# Tuning an antibody against a cellobiose-specific IIA protein

The target is the cellobiose-specific IIA component of the phosphotransferase system (PTS) from Halanaerobium.

Target sequence: MMELQNALIEIISISGEVKKKFLKAVKYAKNNEFEQAEEIFNEAEDQLIKAHLKQTELIKQEANGDKIEGSLMLTHAQDHLMTAILLKDMAQEFIDLYDRFESE

Starting antibody Fv: VH: EVQLVESGGGLVQPGGSLRLSCAASGFTFSHHHMNWVRQAPGKGLEWVSWIRPRSDEAYYADSVKGRFTISRDNAKNSLSLQMNSLRDEDTAVYYCARRPFTYDQYTLDVWGQGTTVTVSS VL: DIQMTQSPSSVSASVGDRVTITCRASQGIDTVDAWYQQKPGKAPKFLIYAYGLPQSGVPSRFSGSGSGTDFTLTISSLQPEDFATYYCLQMDLYITTFGGGTKVEIK

In silico complex, binder last:
């Protein structure tokens, strides 16, 4: 379906953008720019939640009896989303670590 | 184990103020959005507010906007709700609740036991 | 603004009965839809996503169906510990809305 393919492309696109932002947040924290790190992290997190909600819409479609066609594109989109979530978690830990160094 | 414990409820006159607290333990508090949800006697649940993990950016239900302020102190693992200009309809049990860290659990997964606020003359 | 209509407001039932609770929402795109259980004097407890994924430890007699604007919770064979009030919830990025609740009582 064209609608499924558009949703998958959107998930891939948003996931790529948020990964860059999470890495930039860590870079800001490394340079003791914690306000900028927090701002871009929060922006990326909101975008990531939107990508997750698009995945949830696919789950809702399947639960309503509309079978979702498996494809390499679907797998690719899920991989991008999962790695973006992992990067969010790691970025939080690195920012916490740099913040701890600043306060010591 | 993950715990949330509310405190600070009590009796207050209309127009008065009260500050609620929620003590968090057993998880990395600074990683979670935190919420207040209230329940008037014999009534259903009403979401009140939530706050971001690491900023003072917050969102409010229309019924409390401009009167209530949510805040957090991540160093003390504490969530607060400052309630001003209280009205009779603010009488409720107030719960704090956690939003999960992971994307596949996007709901309110841990709740405190609540603290009671009574607004009456 | 999300408008939520939950029905029935109460139901009297016996142990072993099948109970169905419905929720209708004014919107259902880009939302999470869920069911909560609350026992008297206790905080609410997340039970199951409307599309059917339960929280760990939730008995298999609880099932969800539908999503978005119309969704249901079914208890296939009511047990004594299931007498409680049930709430639907719908959440988007910014707004959380609960249904009015359904009290399930012993007949």
């Amino acid at each position: 379906m064209m609608e499924l393919q558009n949703a998958l492309i959107e998930i891939i696109s948003i996931s790529g953008e948020v990964k860059k932002k999470f890495l930039k947040a860590v870079k800001y924290a490394k340079n003791n720019e914690f306000e900028q790190a927090e701002e871009i992290f929060n922006e990326a997190e909101d975008q990531l939640i939107k990508a997750h909600l698009k995945q949830t819409e696919l789950i809702k479609q399947e639960a309503n009896g509309d079978k979702i066609e498996g494809s390499l594109m679907l797998t690719h989109a899920q991989d991008h989303l999962m790695t973006a979530i992992l990067l969010k978690d790691m970025a939080q830990e690195f920012i916490d670590l740099y913040d701890r160094f600043e306060s010591e | 184990e993950v715990q949330l414990v509310e405190s600070g409820g009590g009796l207050v006159q209309p127009g008065g103020s009260l500050r609620l607290s929620c003590a968090a333990s057993g998880f990395t508090f600074s990683h979670h959005h935190m919420n207040w949800v209230r329940q008037a006697p014999g009534k259903g649940l009403e979401w009140v507010s939530w706050i971001r993990p690491r900023s003072d950016e917050a969102y409010y239900a229309d019924s409390v906007k401009g009167r209530f302020t949510i805040s957090r102190d991540n160093a003390k693992n504490s969530l607060s709700l400052q309630m001003n200009s209280l009205r009779d309809e603010d009488t409720a049990v107030y719960y704090c609740a956690r939003r999960p860290f992971t994307y596949d659990q996007y709901t309110l997964d841990v709740w405190g036991q609540g603290t009671t606020v009574t607004v009456s003359s | 603004d999300i408008q939520m209509t939950q029905s029935p407001s109460s139901v009297s039932a016996s142990v072993g009965d099948r109970v169905t609770i419905t929720c209708r929402a004014s919107q259902g795109i880009d939302t999470v839809d869920a069911w909560y259980q609350q026992k008297p004097g206790k905080a609410p407890k997340f039970l199951i996503y409307a599309y059917g994924l339960p929280q760990s430890g939730v008995p298999s007699r609880f099932s969800g169906s539908g999503s978005g604007t119309d969704f249901t919770l079914t208890i296939s064979s009511l047990q004594p510990e299931d007498f409680a009030t049930y709430y639907c919830l719908q959440m988007d990025l910014y707004i959380t809305t609960f249904g009015g609740g359904t009290k399930v009582e012993i007949k």

The site is a helical surface mixing acidic residues (E45, D46, D96), lysines (K54, K60, K88) and hydrophobic side chains (I49, L53, I85). Antibody residues are marked HC for heavy chain or LC for light chain and numbered sequentially along each; unmarked residues belong to the target. Every structure, gain, loss and neutral result here is computed rather than measured.

Each round mutates the parent sequence, meaning the best design so far.

## Round 1: HC R54V

HC R54, in CDR-H2, rests against E38 and forms a salt bridge with D96. What does valine do here?

Prediction: The variant is expected to be a weaker binder. Valine only grazes E38, N42 and Q92. HC H31 gains a hydrogen bond to E93, but this apparently cannot replace a long, positive side chain between two acidic residues.

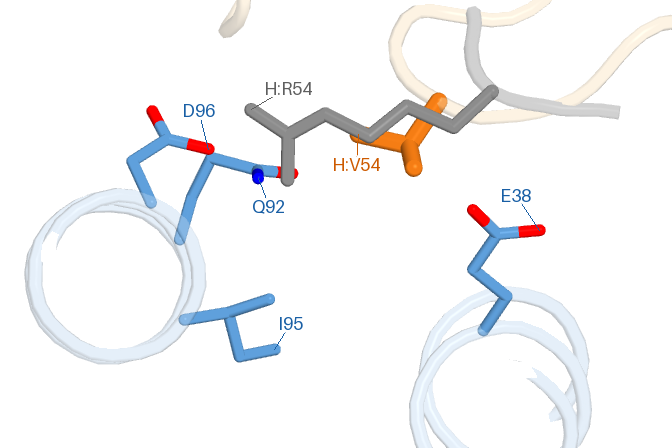
HC R54V near E38, Q92, I95 and D96, with the old side chain gray, the new one orange and target residues blue. Each close-up shows one of several predicted models, with close polar atoms joined by dashes; the discussion ignores those that don't recur across predictions.

## Round 2: LC V32T

LC V32, in CDR-L1, only brushes L53. What follows from a similarly sized but polar threonine?

Prediction: Predicted affinity is much higher, and LC V32T joins the parent sequence. Threonine also just brushes L53, so its own contacts do not explain the gain. Elsewhere, HC F101 leaves D89 for L48, I49 and H52, while HC Y103 stops packing against H52. The benefit may be indirect, through a more hydrophobic seat for HC F101.

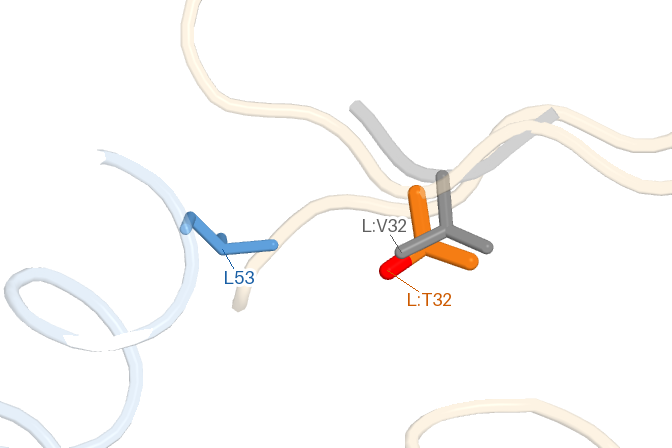
LC V32T beside target L53.

## Round 3: HC R52K and LC Y51F

HC R52, in CDR-H2, lies against N42 and pairs with D46, while LC Y51, in CDR-L2, contacts I59 and K60. How do two conservative mutations fare together?

Prediction: The pair scores below the parent sequence. Lysine keeps the salt bridge but loses N42, and phenylalanine contacts K60 and A63. HC E57 now sits near the like-charged D46, and LC S67 loses its hydrogen bond to N64. Either mutation could be responsible.

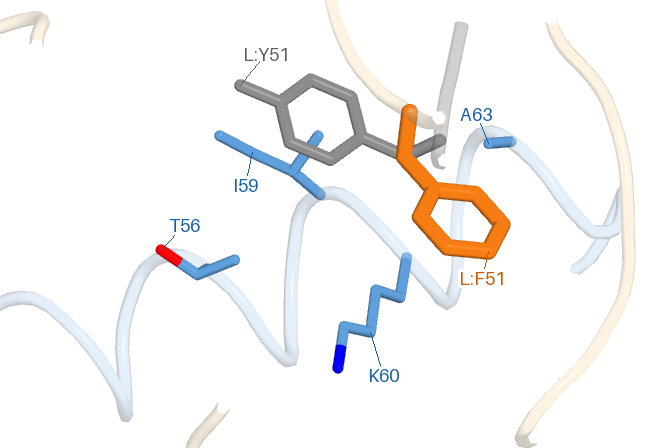
LC Y51F with T56, I59, K60 and A63.

## Round 4: LC G28K and LC D33Y

In CDR-L1, LC G28 lightly touches E57 and K60, and LC D33 forms a salt bridge with K60. What happens with lysine and tyrosine in their places?

Prediction: These mutations are predicted to diminish binding sharply. Lysine merely skims E57, and tyrosine K60. The salt bridge disappears, along with backbone hydrogen bonds from LC D30 to E57 and LC T31 to K60, and HC Y106's packing against L53. Disruption of this polar network is a plausible cause, though neither mutation is isolated.

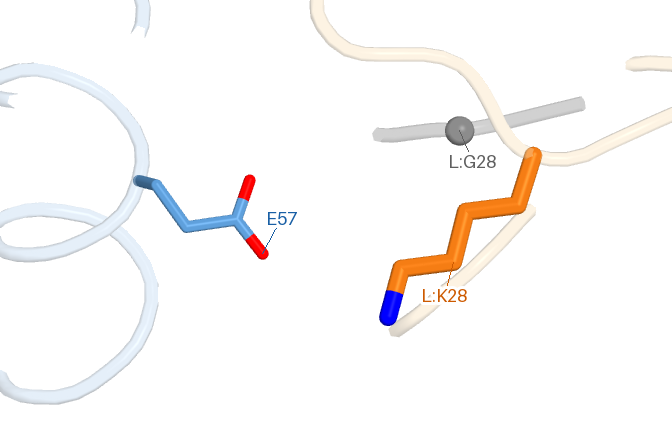
LC G28K beside target E57.

## Round 5: HC Y103F and LC Y94E

HC Y103, in CDR-H3, rests on M82, and LC Y94, in CDR-L3, just reaches D46. What if the first loses its hydroxyl and the second becomes glutamate?

Prediction: The result is expected to be a far weaker binder. Phenylalanine contacts I85, while glutamate finds no lasting partner. HC R52 gains a salt bridge with E45, but HC F101 trades L48, I49 and H52 for D89 and Q92. That shift, or added negative charge near D46, may account for the loss.

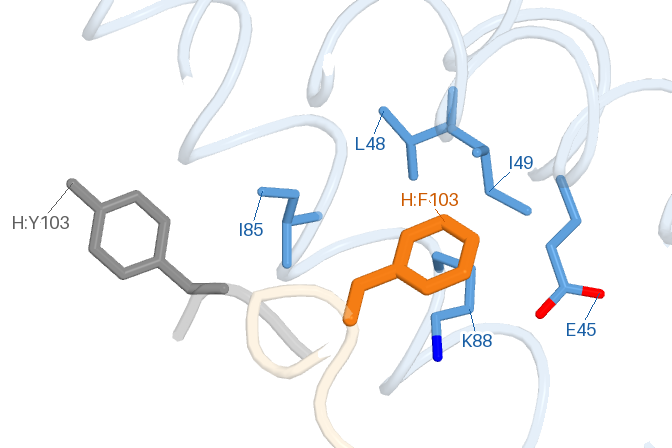
HC Y103F near E45, L48, I49, I85 and K88, with the old binder laid onto the new pose.

## Round 6: LC L53I

LC L53, in CDR-L2, makes no consistent contact with the target. Does its isomer, isoleucine, alter anything?

Prediction: Predicted affinity is essentially unchanged, and the parent sequence stays. Isoleucine also makes no lasting contact, which probably explains why moving the branch matters little.

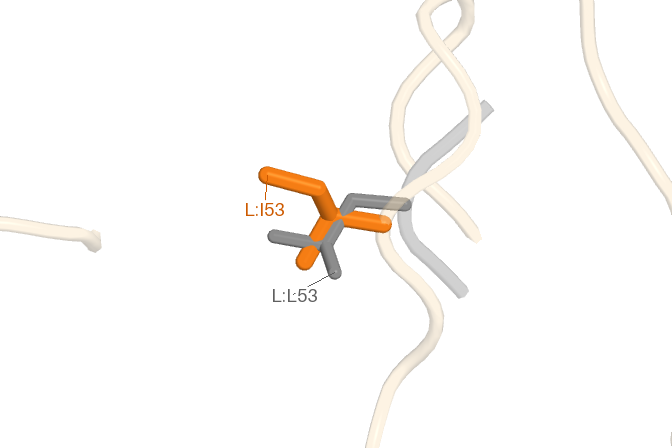
LC L53I, with no target residue close enough to draw.

## Round 7: LC T31V

LC T31, in CDR-L1, hydrogen-bonds to K60 through both backbone and side chain. What comes of exchanging its hydroxyl for a methyl?

Prediction: The mutation is expected to reduce affinity greatly. Valine makes neither bond and only grazes L53 and E57. HC F101 again leaves L48, I49 and H52 for D89 and Q92. The cost may reflect this wider rearrangement and the lost backbone bond more than the hydroxyl itself.

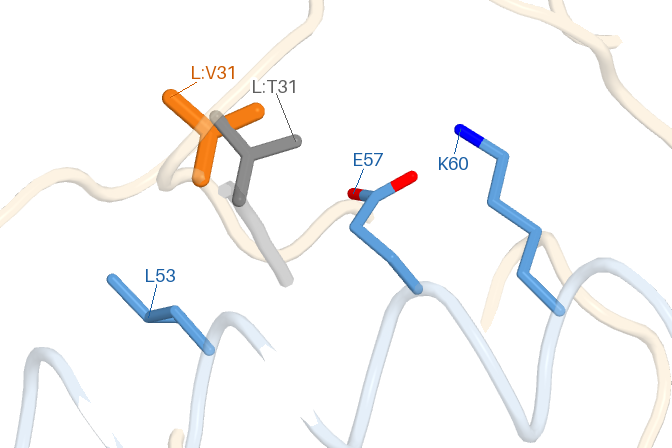
LC T31V with target L53, E57 and K60.

## Round 8: HC P100V

HC P100, in CDR-H3, has no stable contact with the target. How does valine compare?

Prediction: HC P100V is predicted to boost binding and is carried forward. Valine has no stable contact either, but its neighbors gain some: HC F101 meets E45, the HC T102 backbone hydrogen-bonds to H52, and HC Y103 rests against Q55. Removing proline's backbone constraint may let the loop fit the helix better.

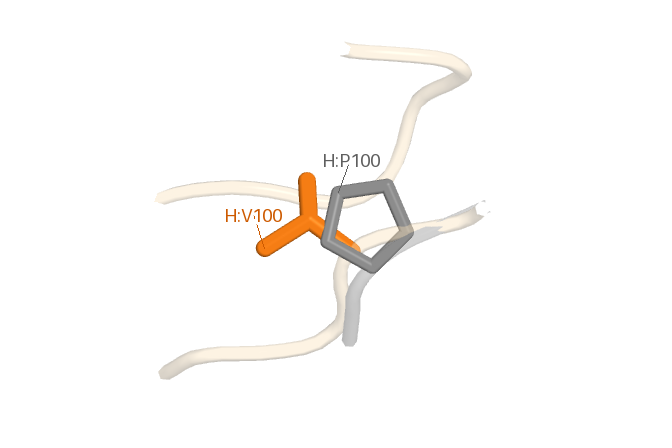
HC P100V, with no target residue within drawing range.

## Round 9: HC H33W and HC E57D

HC H33, in CDR-H1, brushes E45, while HC E57, in CDR-H2, has no regular target partner. What do a larger ring and a shorter acid bring?

Prediction: This design is expected to be a stronger binder, and both mutations enter the parent sequence. Tryptophan lies against E45 and hydrogen-bonds to it, as its broad ring and indole NH allow. Aspartate remains unengaged. The contacts point toward tryptophan, but the two contributions cannot be separated.

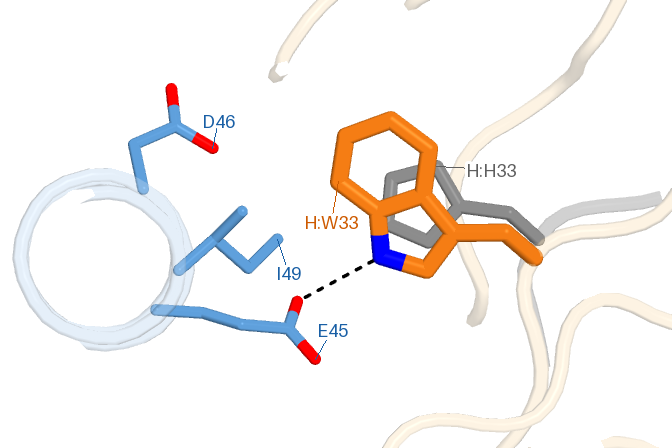
HC H33W with E45, D46 and I49.

## Round 10: LC Y94F

LC Y94 now hydrogen-bonds to D46. What is the effect of removing its hydroxyl?

Prediction: The variant scores level with the parent sequence and is not kept. Phenylalanine only skims D46, while HC S55 gains a hydrogen bond to E38 and HC F101 reaches I85. The lost bond may be worth little, or these additions may offset it.

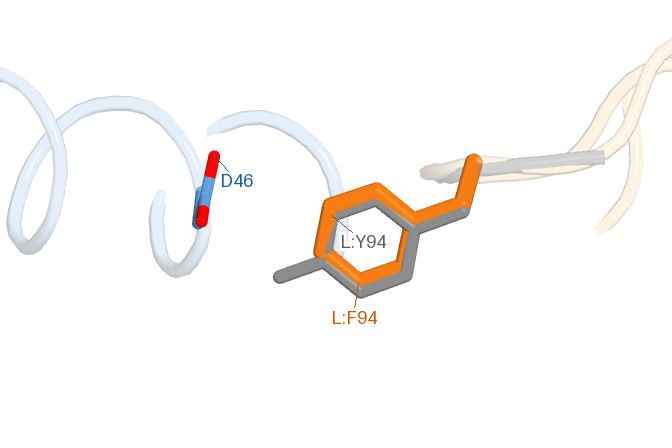
LC Y94F beside D46.

## Round 11: LC D33E and LC Y51F

LC D33 pairs with K60, and LC Y51 lies across T56, I59 and K60. How do a longer acid and a plain phenyl ring perform?

Prediction: Binding is predicted to stay about the same, so neither is retained. Glutamate preserves the salt bridge, and phenylalanine keeps only the K60 contact. The negative charge appears to work at either length, and the tyrosine hydroxyl seems dispensable in this combination.

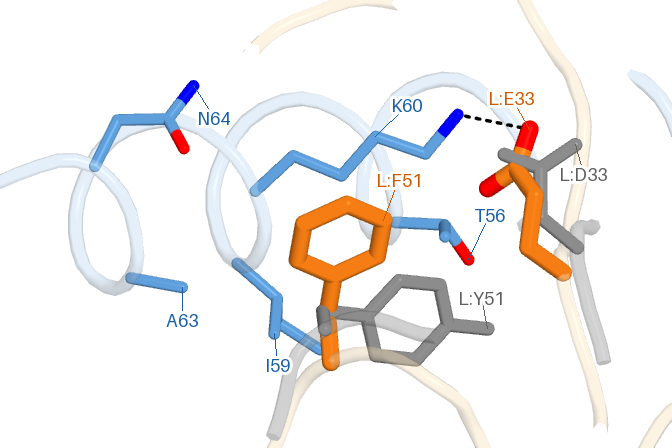
LC Y51F and LC D33E with T56, I59, K60, A63 and N64.

## Round 12: HC Y103L

HC Y103 now hydrogen-bonds to Q55 and Q78, bonds to H52 through its backbone, and nestles against L81, M82 and I85. What happens with leucine?

Prediction: Predicted affinity hardly moves, and tyrosine stays. Leucine makes only glancing contact with H52, M82 and I85. HC T102 loses its backbone bond to H52, while HC Y106 gains packing there. The contacts do not readily explain why losing so much costs so little.

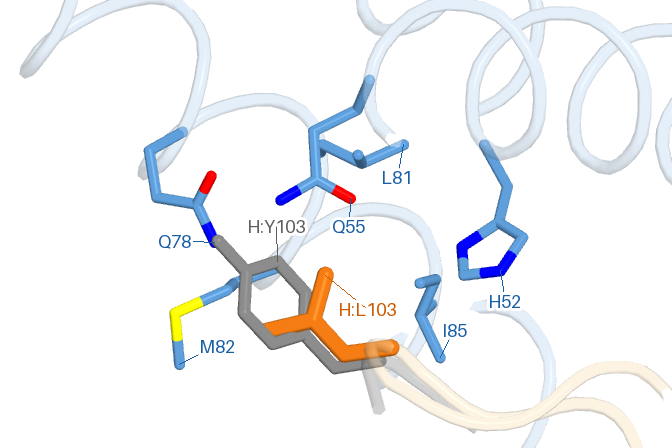
HC Y103L among H52, Q55, Q78, L81, M82 and I85.

## Round 13: HC F101S

HC F101, in CDR-H3, sits against L48, I49, H52 and K88. How does a small, polar serine fare?

Prediction: It scores far below the parent sequence. Serine holds no lasting contact, and LC Y94 loses its bond to D46. HC W33 picks up I49, and HC Y106 packs against and hydrogen-bonds to H52, but these apparently cannot substitute for a phenyl ring covering a largely nonpolar patch.

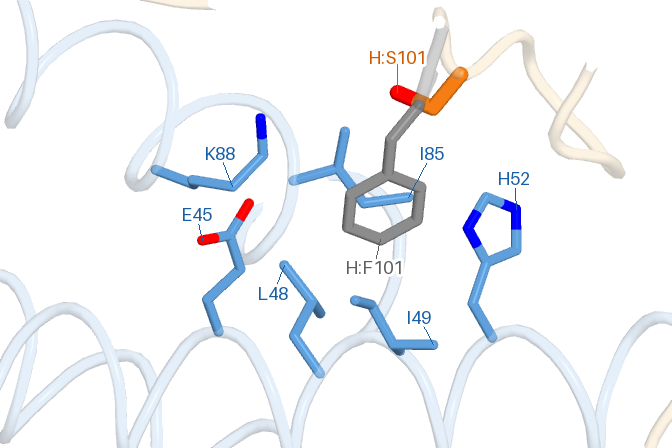
HC F101S with E45, L48, I49, H52, I85 and K88.

## Round 14: LC T31V

LC T31 still bonds to K60 through backbone and side chain. What does valine do now that the parent sequence carries HC P100V, HC H33W and HC E57D?

Prediction: This time the expected effect on affinity is neutral, and threonine remains. Valine loses the side-chain bond but keeps the backbone bond, and HC F101 holds its contacts. The heavy-chain mutations may have steadied the interface against the rearrangement seen in round 7.

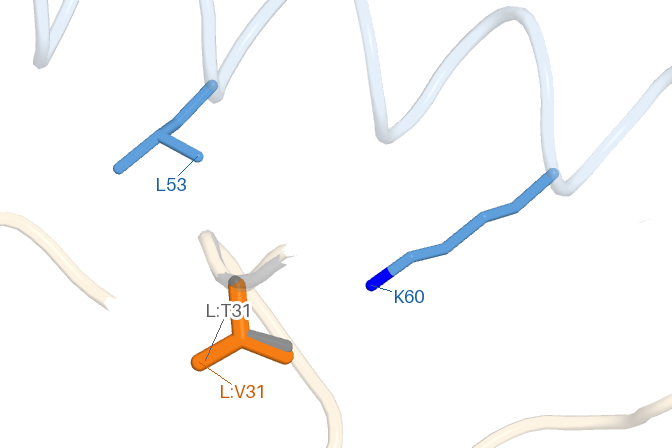
LC T31V with target L53 and K60.

## Round 15: LC I29V and LC L93Y

LC I29, in CDR-L1, grazes E57, and LC L93, in CDR-L3, rests on D46, I49 and K50. What follows from shrinking the first and enlarging the second?

Prediction: Predicted affinity is lower. Valine still grazes E57; tyrosine keeps D46 and I49 and adds a hydrogen bond to D46, but loses K50. HC W33 gains I49 and HC R52 bonds to N42, while bonds from LC Y94 to D46 and the HC H31 backbone to Q92 disappear. The bulkier ring may shift the fit, though LC I29V could contribute.

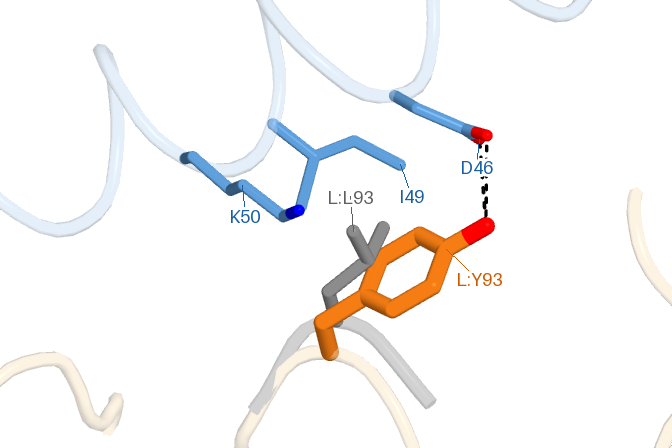
LC L93Y with D46, I49 and K50.

## Round 16: LC I29K and LC T32V

LC I29 lightly touches E57, as LC T32 does L53. What if the first becomes lysine and the second returns to valine?

Prediction: The pair scores about even with the parent sequence and is not adopted. Lysine brushes E57 without a salt bridge, valine skims L53 and T56, and HC F101 adds I85. Threonine may no longer be needed to keep HC F101 seated, although lysine could be masking a loss.

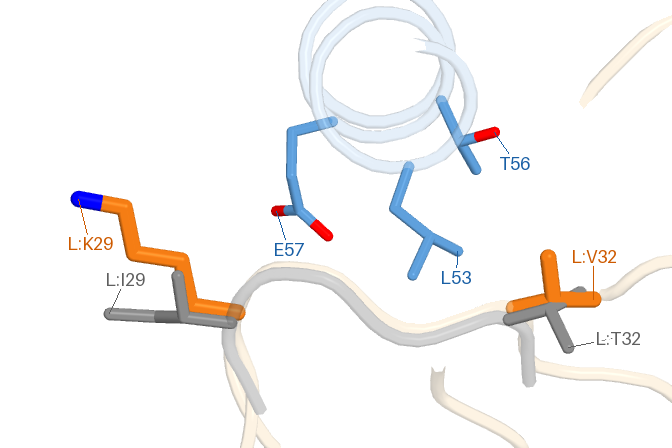
LC T32V and LC I29K with target L53, T56 and E57.

## Round 17: HC P53Q

HC P53, in CDR-H2, has no persistent target contact. What does a longer, polar glutamine do?

Prediction: The variant is expected to be a comparable binder, and proline stays. Glutamine hydrogen-bonds to E45, HC R52 gains a salt bridge there, and HC W33 meets I49. However, HC H31 loses its backbone bond to Q92. That loss and the cost of removing water from polar groups may cancel the gains.

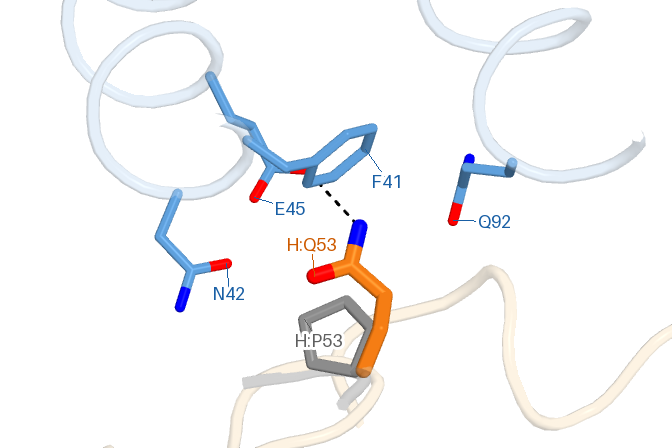
HC P53Q with F41, N42, E45 and Q92.

## Which design comes out best?

The best design carries LC V32T, HC P100V, HC H33W and HC E57D. It is expected to be a much stronger binder than the starting antibody, and its interface is modelled with confidence.

Final sequence: VH: EVQLVESGGGLVQPGGSLRLSCAASGFTFSHHWMNWVRQAPGKGLEWVSWIRPRSDDAYYADSVKGRFTISRDNAKNSLSLQMNSLRDEDTAVYYCARRVFTYDQYTLDVWGQGTTVTVSS VL: DIQMTQSPSSVSASVGDRVTITCRASQGIDTTDAWYQQKPGKAPKFLIYAYGLPQSGVPSRFSGSGSGTDFTLTISSLQPEDFATYYCLQMDLYITTFGGGTKVEIK

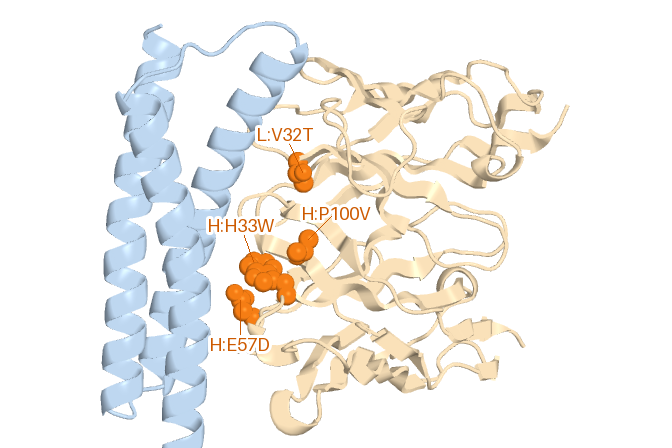
The final complex, with the target pale blue, the binder pale orange and side chains that differ from the start as orange spheres.

## What does this target want from a binder?

The predictions favor a large hydrophobic ring at HC 101, seated against L48, I49 and H52. Variants that remove or displace it all fare much worse. Valine at HC 100 and, at least early on, threonine at LC 32 seem to help indirectly.

Around that center, they favor complementary polar groups. Arginine at HC 54 pairs with D96, arginine at HC 52 with D46, and either acid at LC 33 with K60, which also bonds to the LC 31 backbone. Tryptophan at HC 33 engages E45, though its benefit is seen only together with HC E57D.

HC 53, HC 103, LC 53 and LC 94 each tolerate the single mutation tried, even where contacts change considerably. Tolerance can depend on the surrounding sequence, as LC T31V shows.

The predictions argue against serine at HC 101 and valine at HC 54. More tentatively, since these come from paired mutations, they discourage tyrosine at LC 33 or LC 93, lysine at HC 52, and an acid at LC 94 near D46.